Researcher: An arginine stands out from the loops at this site, with two more nearby. The target is an FHA domain-containing protein from Actinomycetes.

Target sequence: SFETADDLTTGRFRIRSQAEAQVTDNDQRTRTRSARAVLVVNGTRHPLRAPGLVVGRGTEADLRINDPGISRQHVEFIVNGDDLEVVDLGSTNGMLVNGTKAGRAVLHDGSEVKIGRTTMTVRVDGEA

Starting design, a 66-residue minibinder: QPRRYTFAEAVERMREFVAENLRSGRMKSFTEEDMMDMLSPLAYFLEENGGTLSDELLEKILADFL

Predicted complex (target, then binder):
Amino acid sequence: SFETADDLTTGRFRIRSQAEAQVTDNDQRTRTRSARAVLVVNGTRHPLRAPGLVVGRGTEADLRINDPGISRQHVEFIVNGDDLEVVDLGSTNGMLVNGTKAGRAVLHDGSEVKIGRTTMTVRVDGEA
Amino acid sequence: QPRRYTFAEAVERMREFVAENLRSGRMKSFTEEDMMDMLSPLAYFLEENGGTLSDELLEKILADFL
Repeated sequence: SFETADDLTTGRFRIRSQAEAQVTDNDQRTRTRSARAVLVVNGTRHPLRAPGLVVGRGTEADLRINDPGISRQHVEFIVNGDDLEVVDLGSTNGMLVNGTKAGRAVLHDGSEVKIGRTTMTVRVDGEA
Repeated sequence: QPRRYTFAEAVERMREFVAENLRSGRMKSFTEEDMMDMLSPLAYFLEENGGTLSDELLEKILADFL
């Protein structure tokens, strides 16, 4: 069973798991609480936290969208401080940013990124 | 000469693509679920392109699965 395999890895496994869990919980809460930007997809808000978010149809994406026109890893939103960008990851269908085809674009509050049949909207808290 | 693929032709090309990549080891397995996952974008892009696909587009669709 799974527990038997964990026992074979000795006590090192337990210590690693504890440290990772604590760091992850603390970092997760801190980063989530500090996020100023969200990506609105199909009415649902998804935090845009550093270093970013990969959007695609596949299980390897951070945000999965069930849209057959979307590649398995389609675009990556990149968050660097207050700077937001989106990059096309070599997708089949490309992306439109505010209606214009782009391989990479800087994003602002209200920016719209369309991939396949799905439109994603950037919202930045505290923007007028 | 650019070739255009109907759905049936695209599915046949998909079968060849899968066989090639299973043989080379780039694909580990090919299940019924994998087949349905590959067929969905084929149908989508055929509809978007008036019932046929260019060779270039078809190959991009298939490569996405790797």

Modeller: That is the target's Arg57, accompanied by Arg72 and Arg117. The binder faces them with helices 2 and 3. Every complex here is a model, and every binding outcome is a prediction rather than a measurement. Each round is compared with the reference, the best design so far.

Researcher: The first mutation is F45H. The binder's Phe45 rests against the target's Gly69, Thr92 and Asn93. True or false: the variant binds less tightly.

Modeller: True, it is predicted to bind less tightly. His45 hydrogen-bonds to Asn93 and still meets Thr92, but loses Gly69. In this setting, the new bond apparently fails to repay the lost packing.

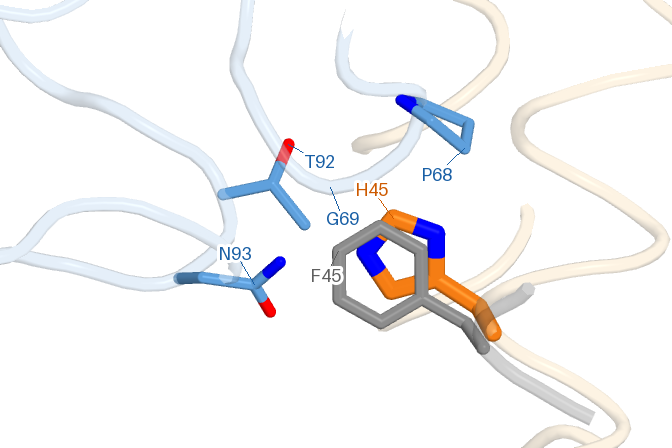
F45H with target Pro68, Gly69, Thr92 and Asn93, showing the old side chain in gray, the new in orange and the target in blue. Throughout, dashed lines are the polar contacts of just the one model drawn; the text follows the consensus of the predictions, so the two can differ.

Researcher: Is P41R likely to hurt? Pro41, in binder helix 2, only grazes the target's Arg57 and Pro68.

Modeller: No, it should help, and it becomes the reference. Arg41 lies against both residues and hydrogen-bonds to Thr92 and the backbone of Pro68 and Ile70, while binder Glu47 gains a salt bridge to Arg117. These gains seem to outweigh the like charge near Arg57. Removing a proline may also steady the helix.

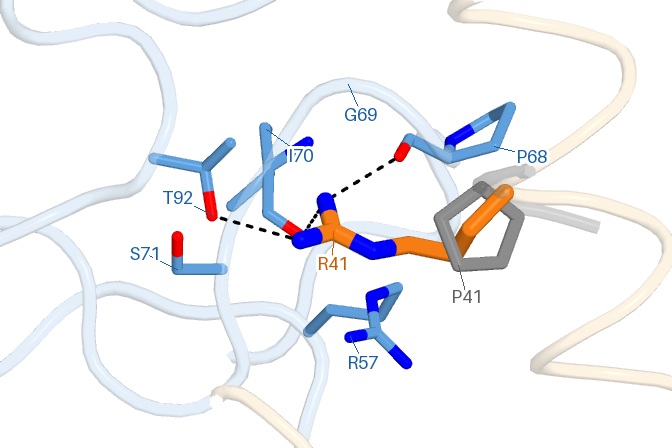
P41R with target Arg57, Pro68, Gly69, Ile70, Ser71 and Thr92.

Researcher: Does A8E+R13Y+R15Y make a better binder? All three sit in helix 1, without steady target contact.

Modeller: No, it is on par in the predictions, so the reference stays. The new side chains don't engage the target either.

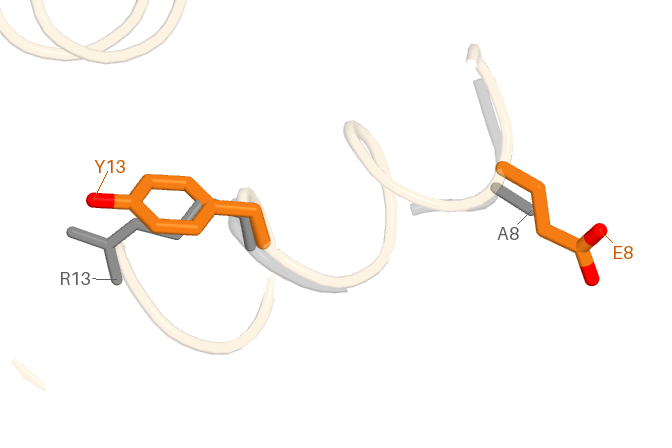
A8E and R13Y, with no target residue close enough to draw.

Researcher: Take D37E+F45H+D64E. Binder Asp37 forms salt bridges with Arg57 and Arg72, and Phe45 meets Thr92 and Asn93. Asp64, in helix 3, pairs with Arg57, nestles against Ser71 and Arg72, and hydrogen-bonds to the Arg72 backbone. True or false: binding weakens.

Modeller: True, predicted binding falls sharply, and the model finds no reliable placement. Both acids keep their charge, so length may matter, but the three mutations can't be separated here.

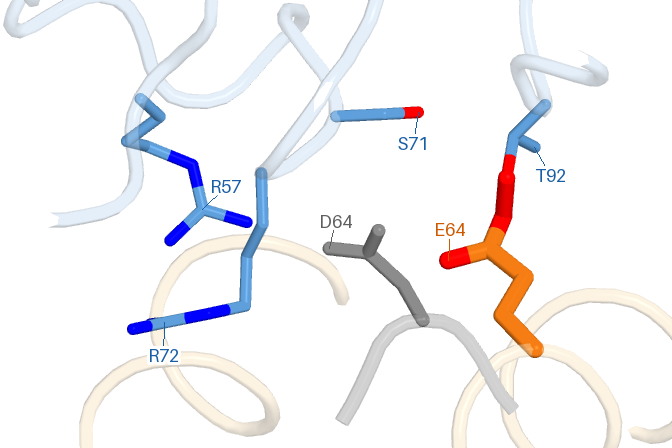
D64E with target Arg57, Ser71, Arg72 and Thr92.

Researcher: Would F45H alone hurt, now that Arg41 is present and Phe45 leans on Thr92 and Asn93?

Modeller: Yes, the expected loss is large. His45 touches Thr92 and hydrogen-bonds to Asn93. The penalty is greater than with Pro41, which suggests that positions 41 and 45, a helical turn apart, influence each other.

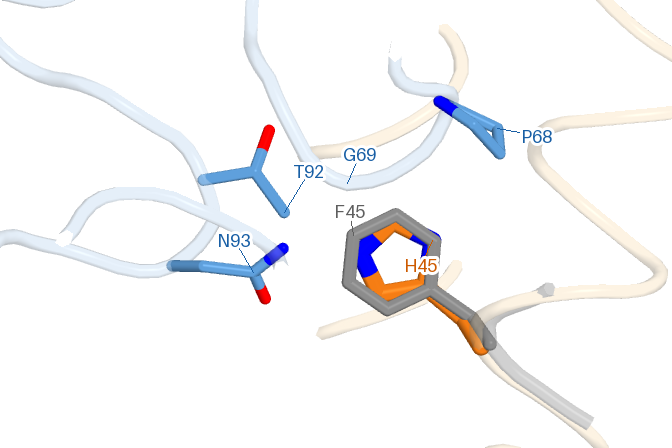
F45H with target Pro68, Gly69, Thr92 and Asn93.

Researcher: D37R replaces the binder aspartate bridging Arg57 and Arg72. Is that a better binder?

Modeller: No, it is predicted to be poorer. Arg37 holds no steady contact, though binder Tyr44 gains a hydrogen bond to Asn93. Reversing the charge forfeits both salt bridges and probably adds repulsion.

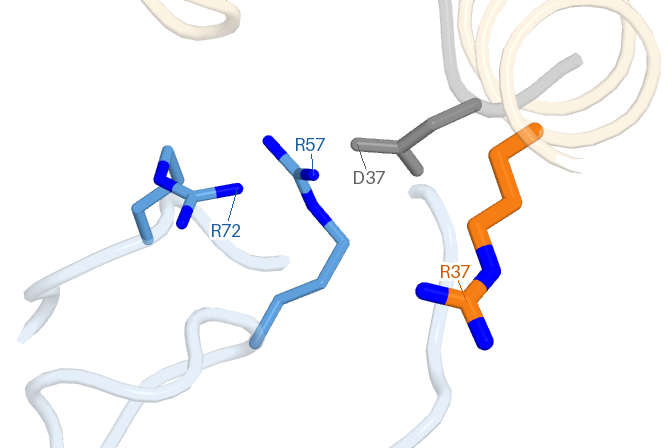
D37R with target Arg57 and Arg72.

Researcher: In S40L+Y44S+D64Y, binder Ser40 brushes Pro68, Tyr44 covers Pro68, Gly69 and Arg117, and Asp64 engages Arg57, Ser71 and Arg72. True or false: the variant binds less tightly.

Modeller: True, far less tightly by prediction, with no dependable binding position. Losing an aromatic cover and an acid together could explain it, though neither is isolated.

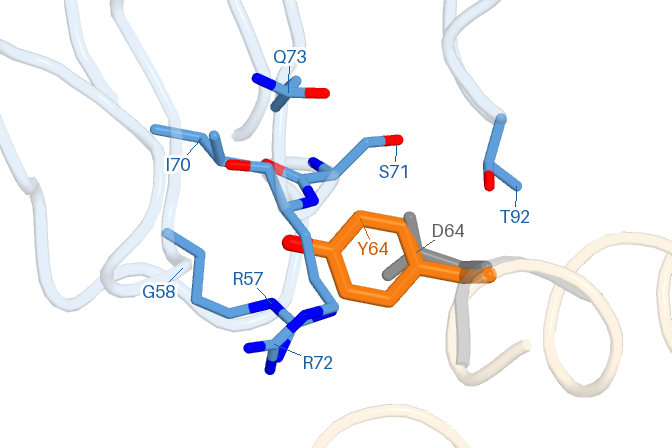
D64Y, laid onto the earlier design's pose, with target residues including Arg57, Ser71, Arg72 and Thr92.

Researcher: Is R41Q+Y44H+D64N likely to hurt? Binder Arg41 bonds to Pro68, Ile70 and Thr92, Tyr44 lies over Pro68, Gly69 and Arg117, and Asp64 pairs with Arg57.

Modeller: Yes, severely in the model, which leaves the docking uncertain. Asparagine keeps aspartate's shape without its charge, and the other two side chains shrink. Any of these could contribute.

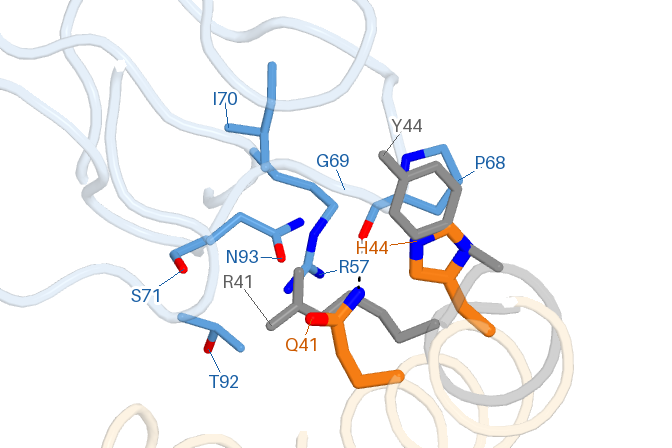
R41Q and Y44H with target residues including Arg57, Pro68, Gly69 and Thr92.

Researcher: Does L57E give a better binder? The binder's Leu57, in helix 3, just reaches the target's Thr92.

Modeller: No, predicted binding is poorer. Glu57 makes no lasting contact. So faint a lost contact explains little, but the leucine may also support the binder's own helix packing.

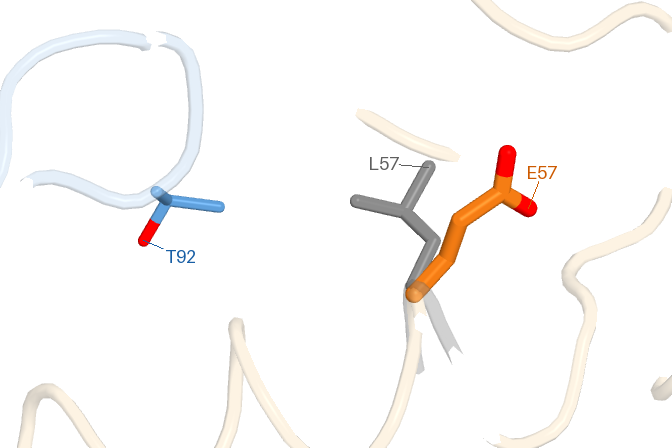
L57E with target Thr92.

Researcher: Consider D64E alone, at the binder aspartate that meets Arg57, Ser71 and Arg72. True or false: it weakens binding.

Modeller: True, according to the prediction. Glu64 keeps the salt bridge, the packing and the backbone hydrogen bond, so the contacts don't explain the loss. Perhaps the extra methylene makes them more strained or costs more flexibility.

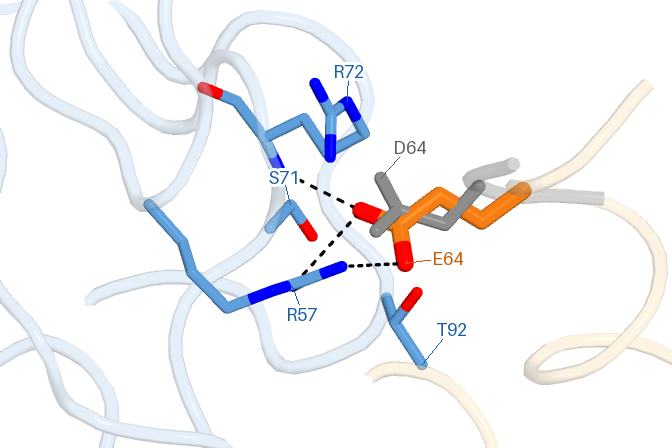
D64E with target Arg57, Ser71, Arg72 and Thr92.

Researcher: Would D64S hurt, replacing that same aspartate and its hold on Arg57, Ser71 and Arg72?

Modeller: Yes, the computed loss is large. Ser64 merely skims Arg72 and Thr92. The salt bridge and backbone bond disappear, and a new hydrogen bond from binder Tyr44 to Asn93 doesn't compensate. This position seems to need both aspartate's charge and its length.

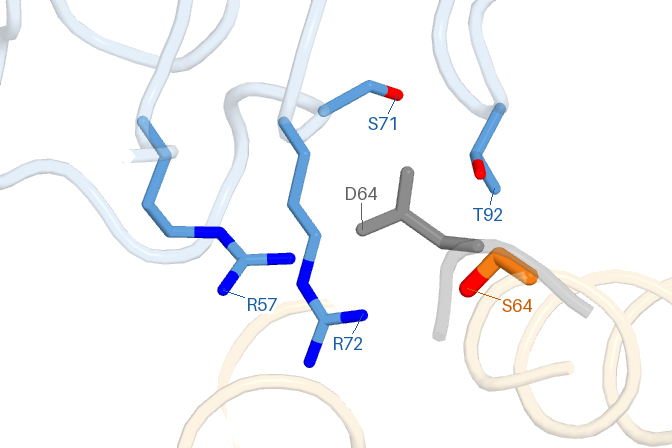
D64S with target Arg57, Ser71, Arg72 and Thr92.

Researcher: Is D37Y+R41E+F45L a better binder? Binder Asp37 pairs with Arg57 and Arg72, Arg41 bonds to Pro68, Ile70 and Thr92, and Phe45 meets Thr92 and Asn93.

Modeller: No, it is predicted to be much poorer, with no trustworthy arrangement. Three contact points on helix 2 change at once, so the blame can't be assigned.

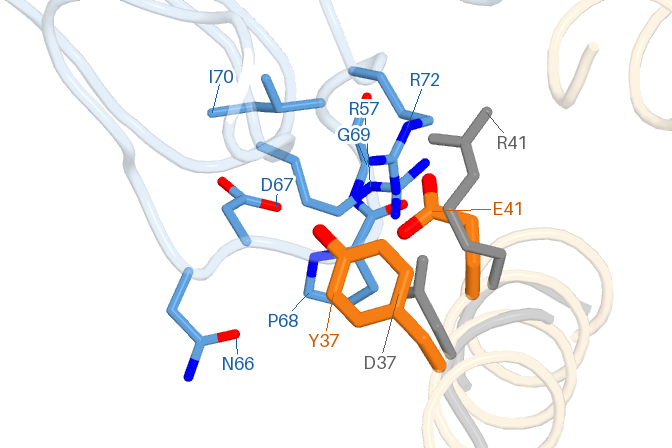
R41E and D37Y, laid onto the earlier design's pose, with target residues including Arg57, Pro68 and Arg72.

Researcher: R41D+K60H+F65W changes binder Arg41 with its hydrogen bonds, Lys60, which rests on Thr92, and Phe65, which grazes Arg57. True or false: binding weakens.

Modeller: True, expected binding drops steeply, and no convincing complex emerges. An acid near Arg57 sounds attractive, but aspartate can't donate hydrogen bonds to backbone carbonyls as arginine can. The other two mutations may matter too.

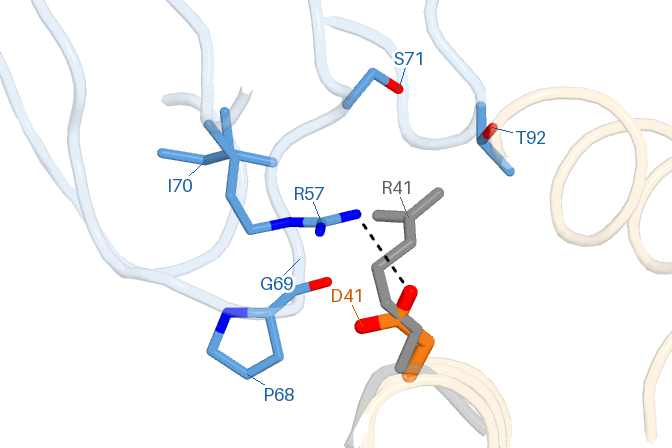
R41D with target residues including Arg57, Pro68, Ile70 and Thr92.

Researcher: Is R41V+F45H+E59D likely to hurt? Binder Arg41 sits near Arg57 and bonds to Pro68, Ile70 and Thr92, Phe45 meets Thr92 and Asn93, and Glu59 has no steady partner.

Modeller: No, it should help, and all three are carried into the new reference. Val41 packs against Pro68, His45 hydrogen-bonds to Asn93, and Asp59 stays out of contact. Valine removes the like charge beside Arg57 and may let histidine settle better than proline or arginine does. That is inference: the gain belongs to the combination.

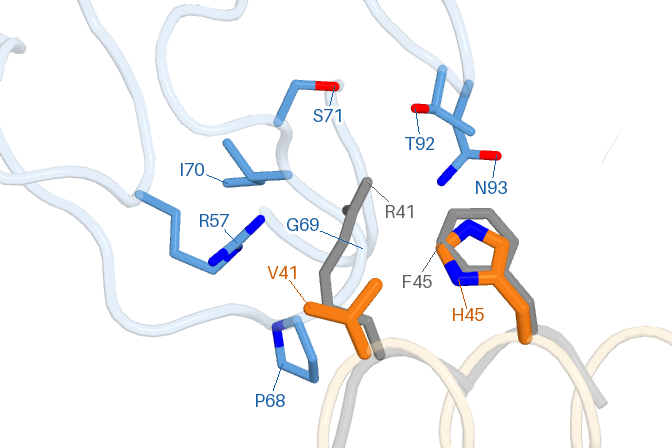
R41V and F45H with target residues including Arg57, Pro68, Thr92 and Asn93.

Researcher: Does T6N make a better binder? Thr6 lies in a binder loop, with no steady target contact.

Modeller: No, the two are predicted to be on par, and it isn't kept. Asn6 also stays clear of the target. Binder His45 picks up contact with Thr92, without evident benefit.

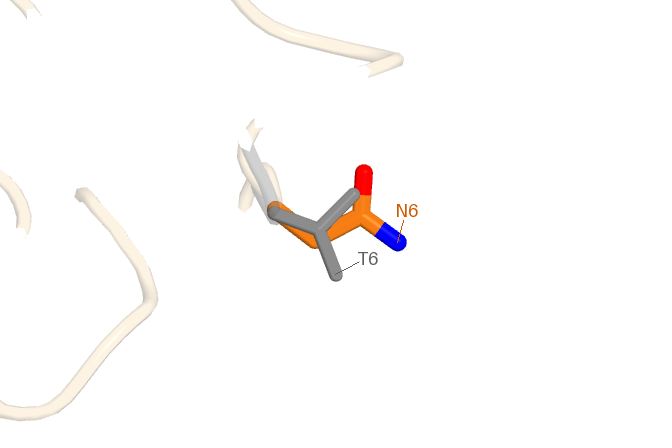
T6N, with no target residue close enough to draw.

Researcher: E16R changes a helix 1 residue with no regular target partner. True or false: it binds less tightly.

Modeller: False, modelled binding is roughly equal, so the reference stands. Arg16 finds no partner either, and charge probably matters little away from the site.

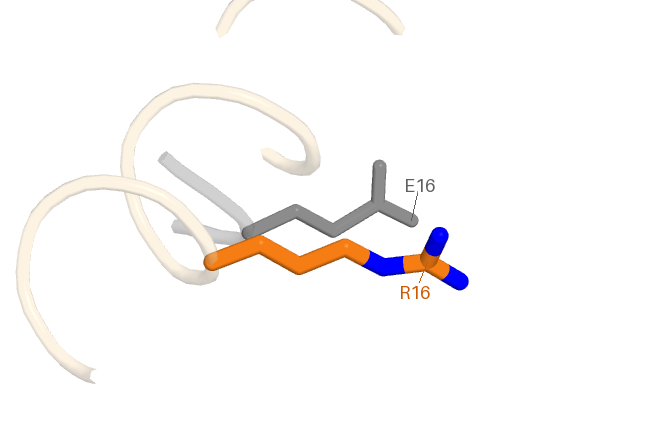
E16R, with no target residue close enough to draw.

Researcher: Would F65Q hurt? Phe65, in binder helix 3, lightly touches Arg57 and Arg72.

Modeller: No, it is expected to help, and becomes the reference. Gln65 touches the same arginines just as lightly, and binder Asp37 loses its bridge to Arg72, so the contacts don't account for the gain. A polar side chain may simply suit this charged edge.

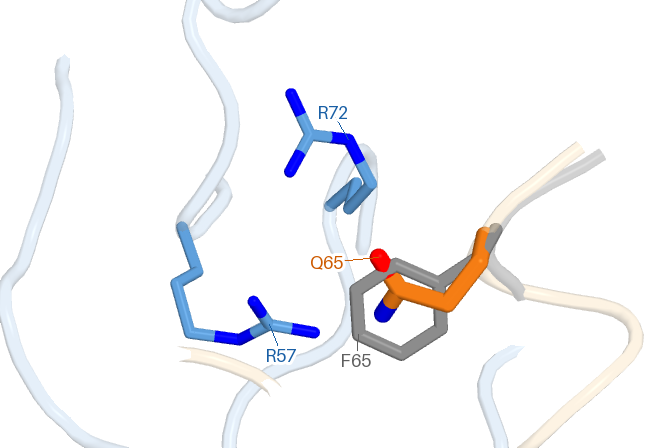
F65Q with target Arg57 and Arg72.

Researcher: Is V41I+L57F+I61T a better binder? Binder Val41 sits against Pro68, while Leu57 and Ile61 skim Thr92.

Modeller: No, it is far poorer by prediction, and its placement is unresolved. Two side chains grow and one turns polar, which might disturb the fit or the packing between the helices.

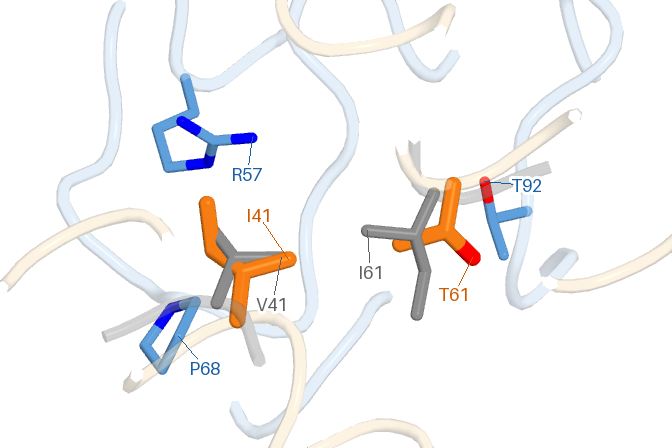
V41I and I61T with target Arg57, Pro68 and Thr92.

Researcher: E47L replaces a binder glutamate paired with Arg117. True or false: binding weakens.

Modeller: False, predicted binding is about equal, and the reference stays. Leu47 has no steady contact, but binder Asp37 regains Arg72 and Val41 now meets Arg57. Either these offset the lost bridge, or it contributes little.

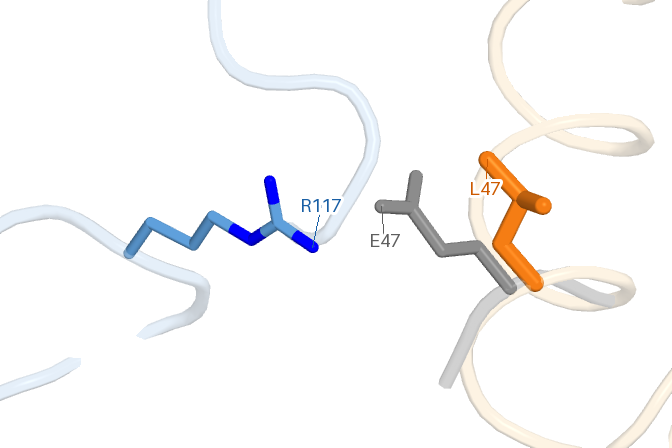
E47L with target Arg117.

Researcher: Which design is best overall?

Modeller: The one carrying P41V+F45H+E59D+F65Q relative to the start. It is predicted to bind far better than the starting design, with a confidently modelled interface.

Final sequence: QPRRYTFAEAVERMREFVAENLRSGRMKSFTEEDMMDMLSVLAYHLEENGGTLSDELLDKILADQL

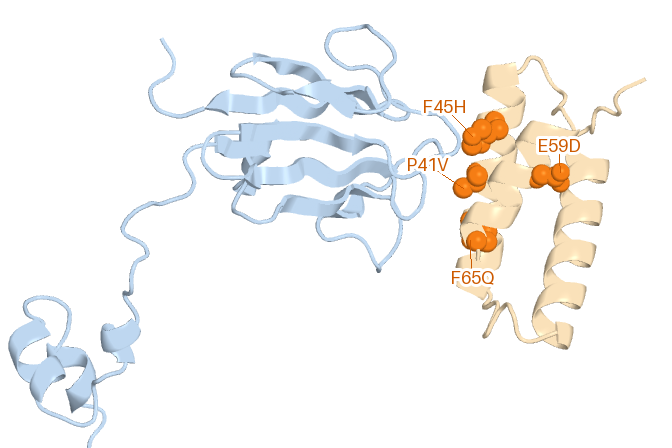
The final complex, with the target pale blue, the binder pale orange and side chains that differ from the start as orange spheres.

Researcher: What does this target want from a binder?

Modeller: The predictions favor acids facing its arginines. Binder Asp64 is the clearest case, pairing with Arg57 and bonding to the Arg72 backbone, where neither glutamate nor serine matches it. Asp37 also pairs with Arg57. Glu47 and Glu48 meet Arg117, although Glu47 appears dispensable.

Between the charges, the favored design lays aromatic Tyr44 over Pro68, Gly69 and Arg117, though that tyrosine is never changed alone. Compact Val41 rests on Pro68 and His45 bonds to Asn93, a pairing favored only as a set with Asp59. At position 65, glutamine is preferred to phenylalanine.

The predictions argue against a positive charge at 37, an acid replacing Leu57, lengthening or neutralizing Asp64, and His45 beside proline or arginine at 41. The mutations in helix 1 and the nearby loop make little predicted difference.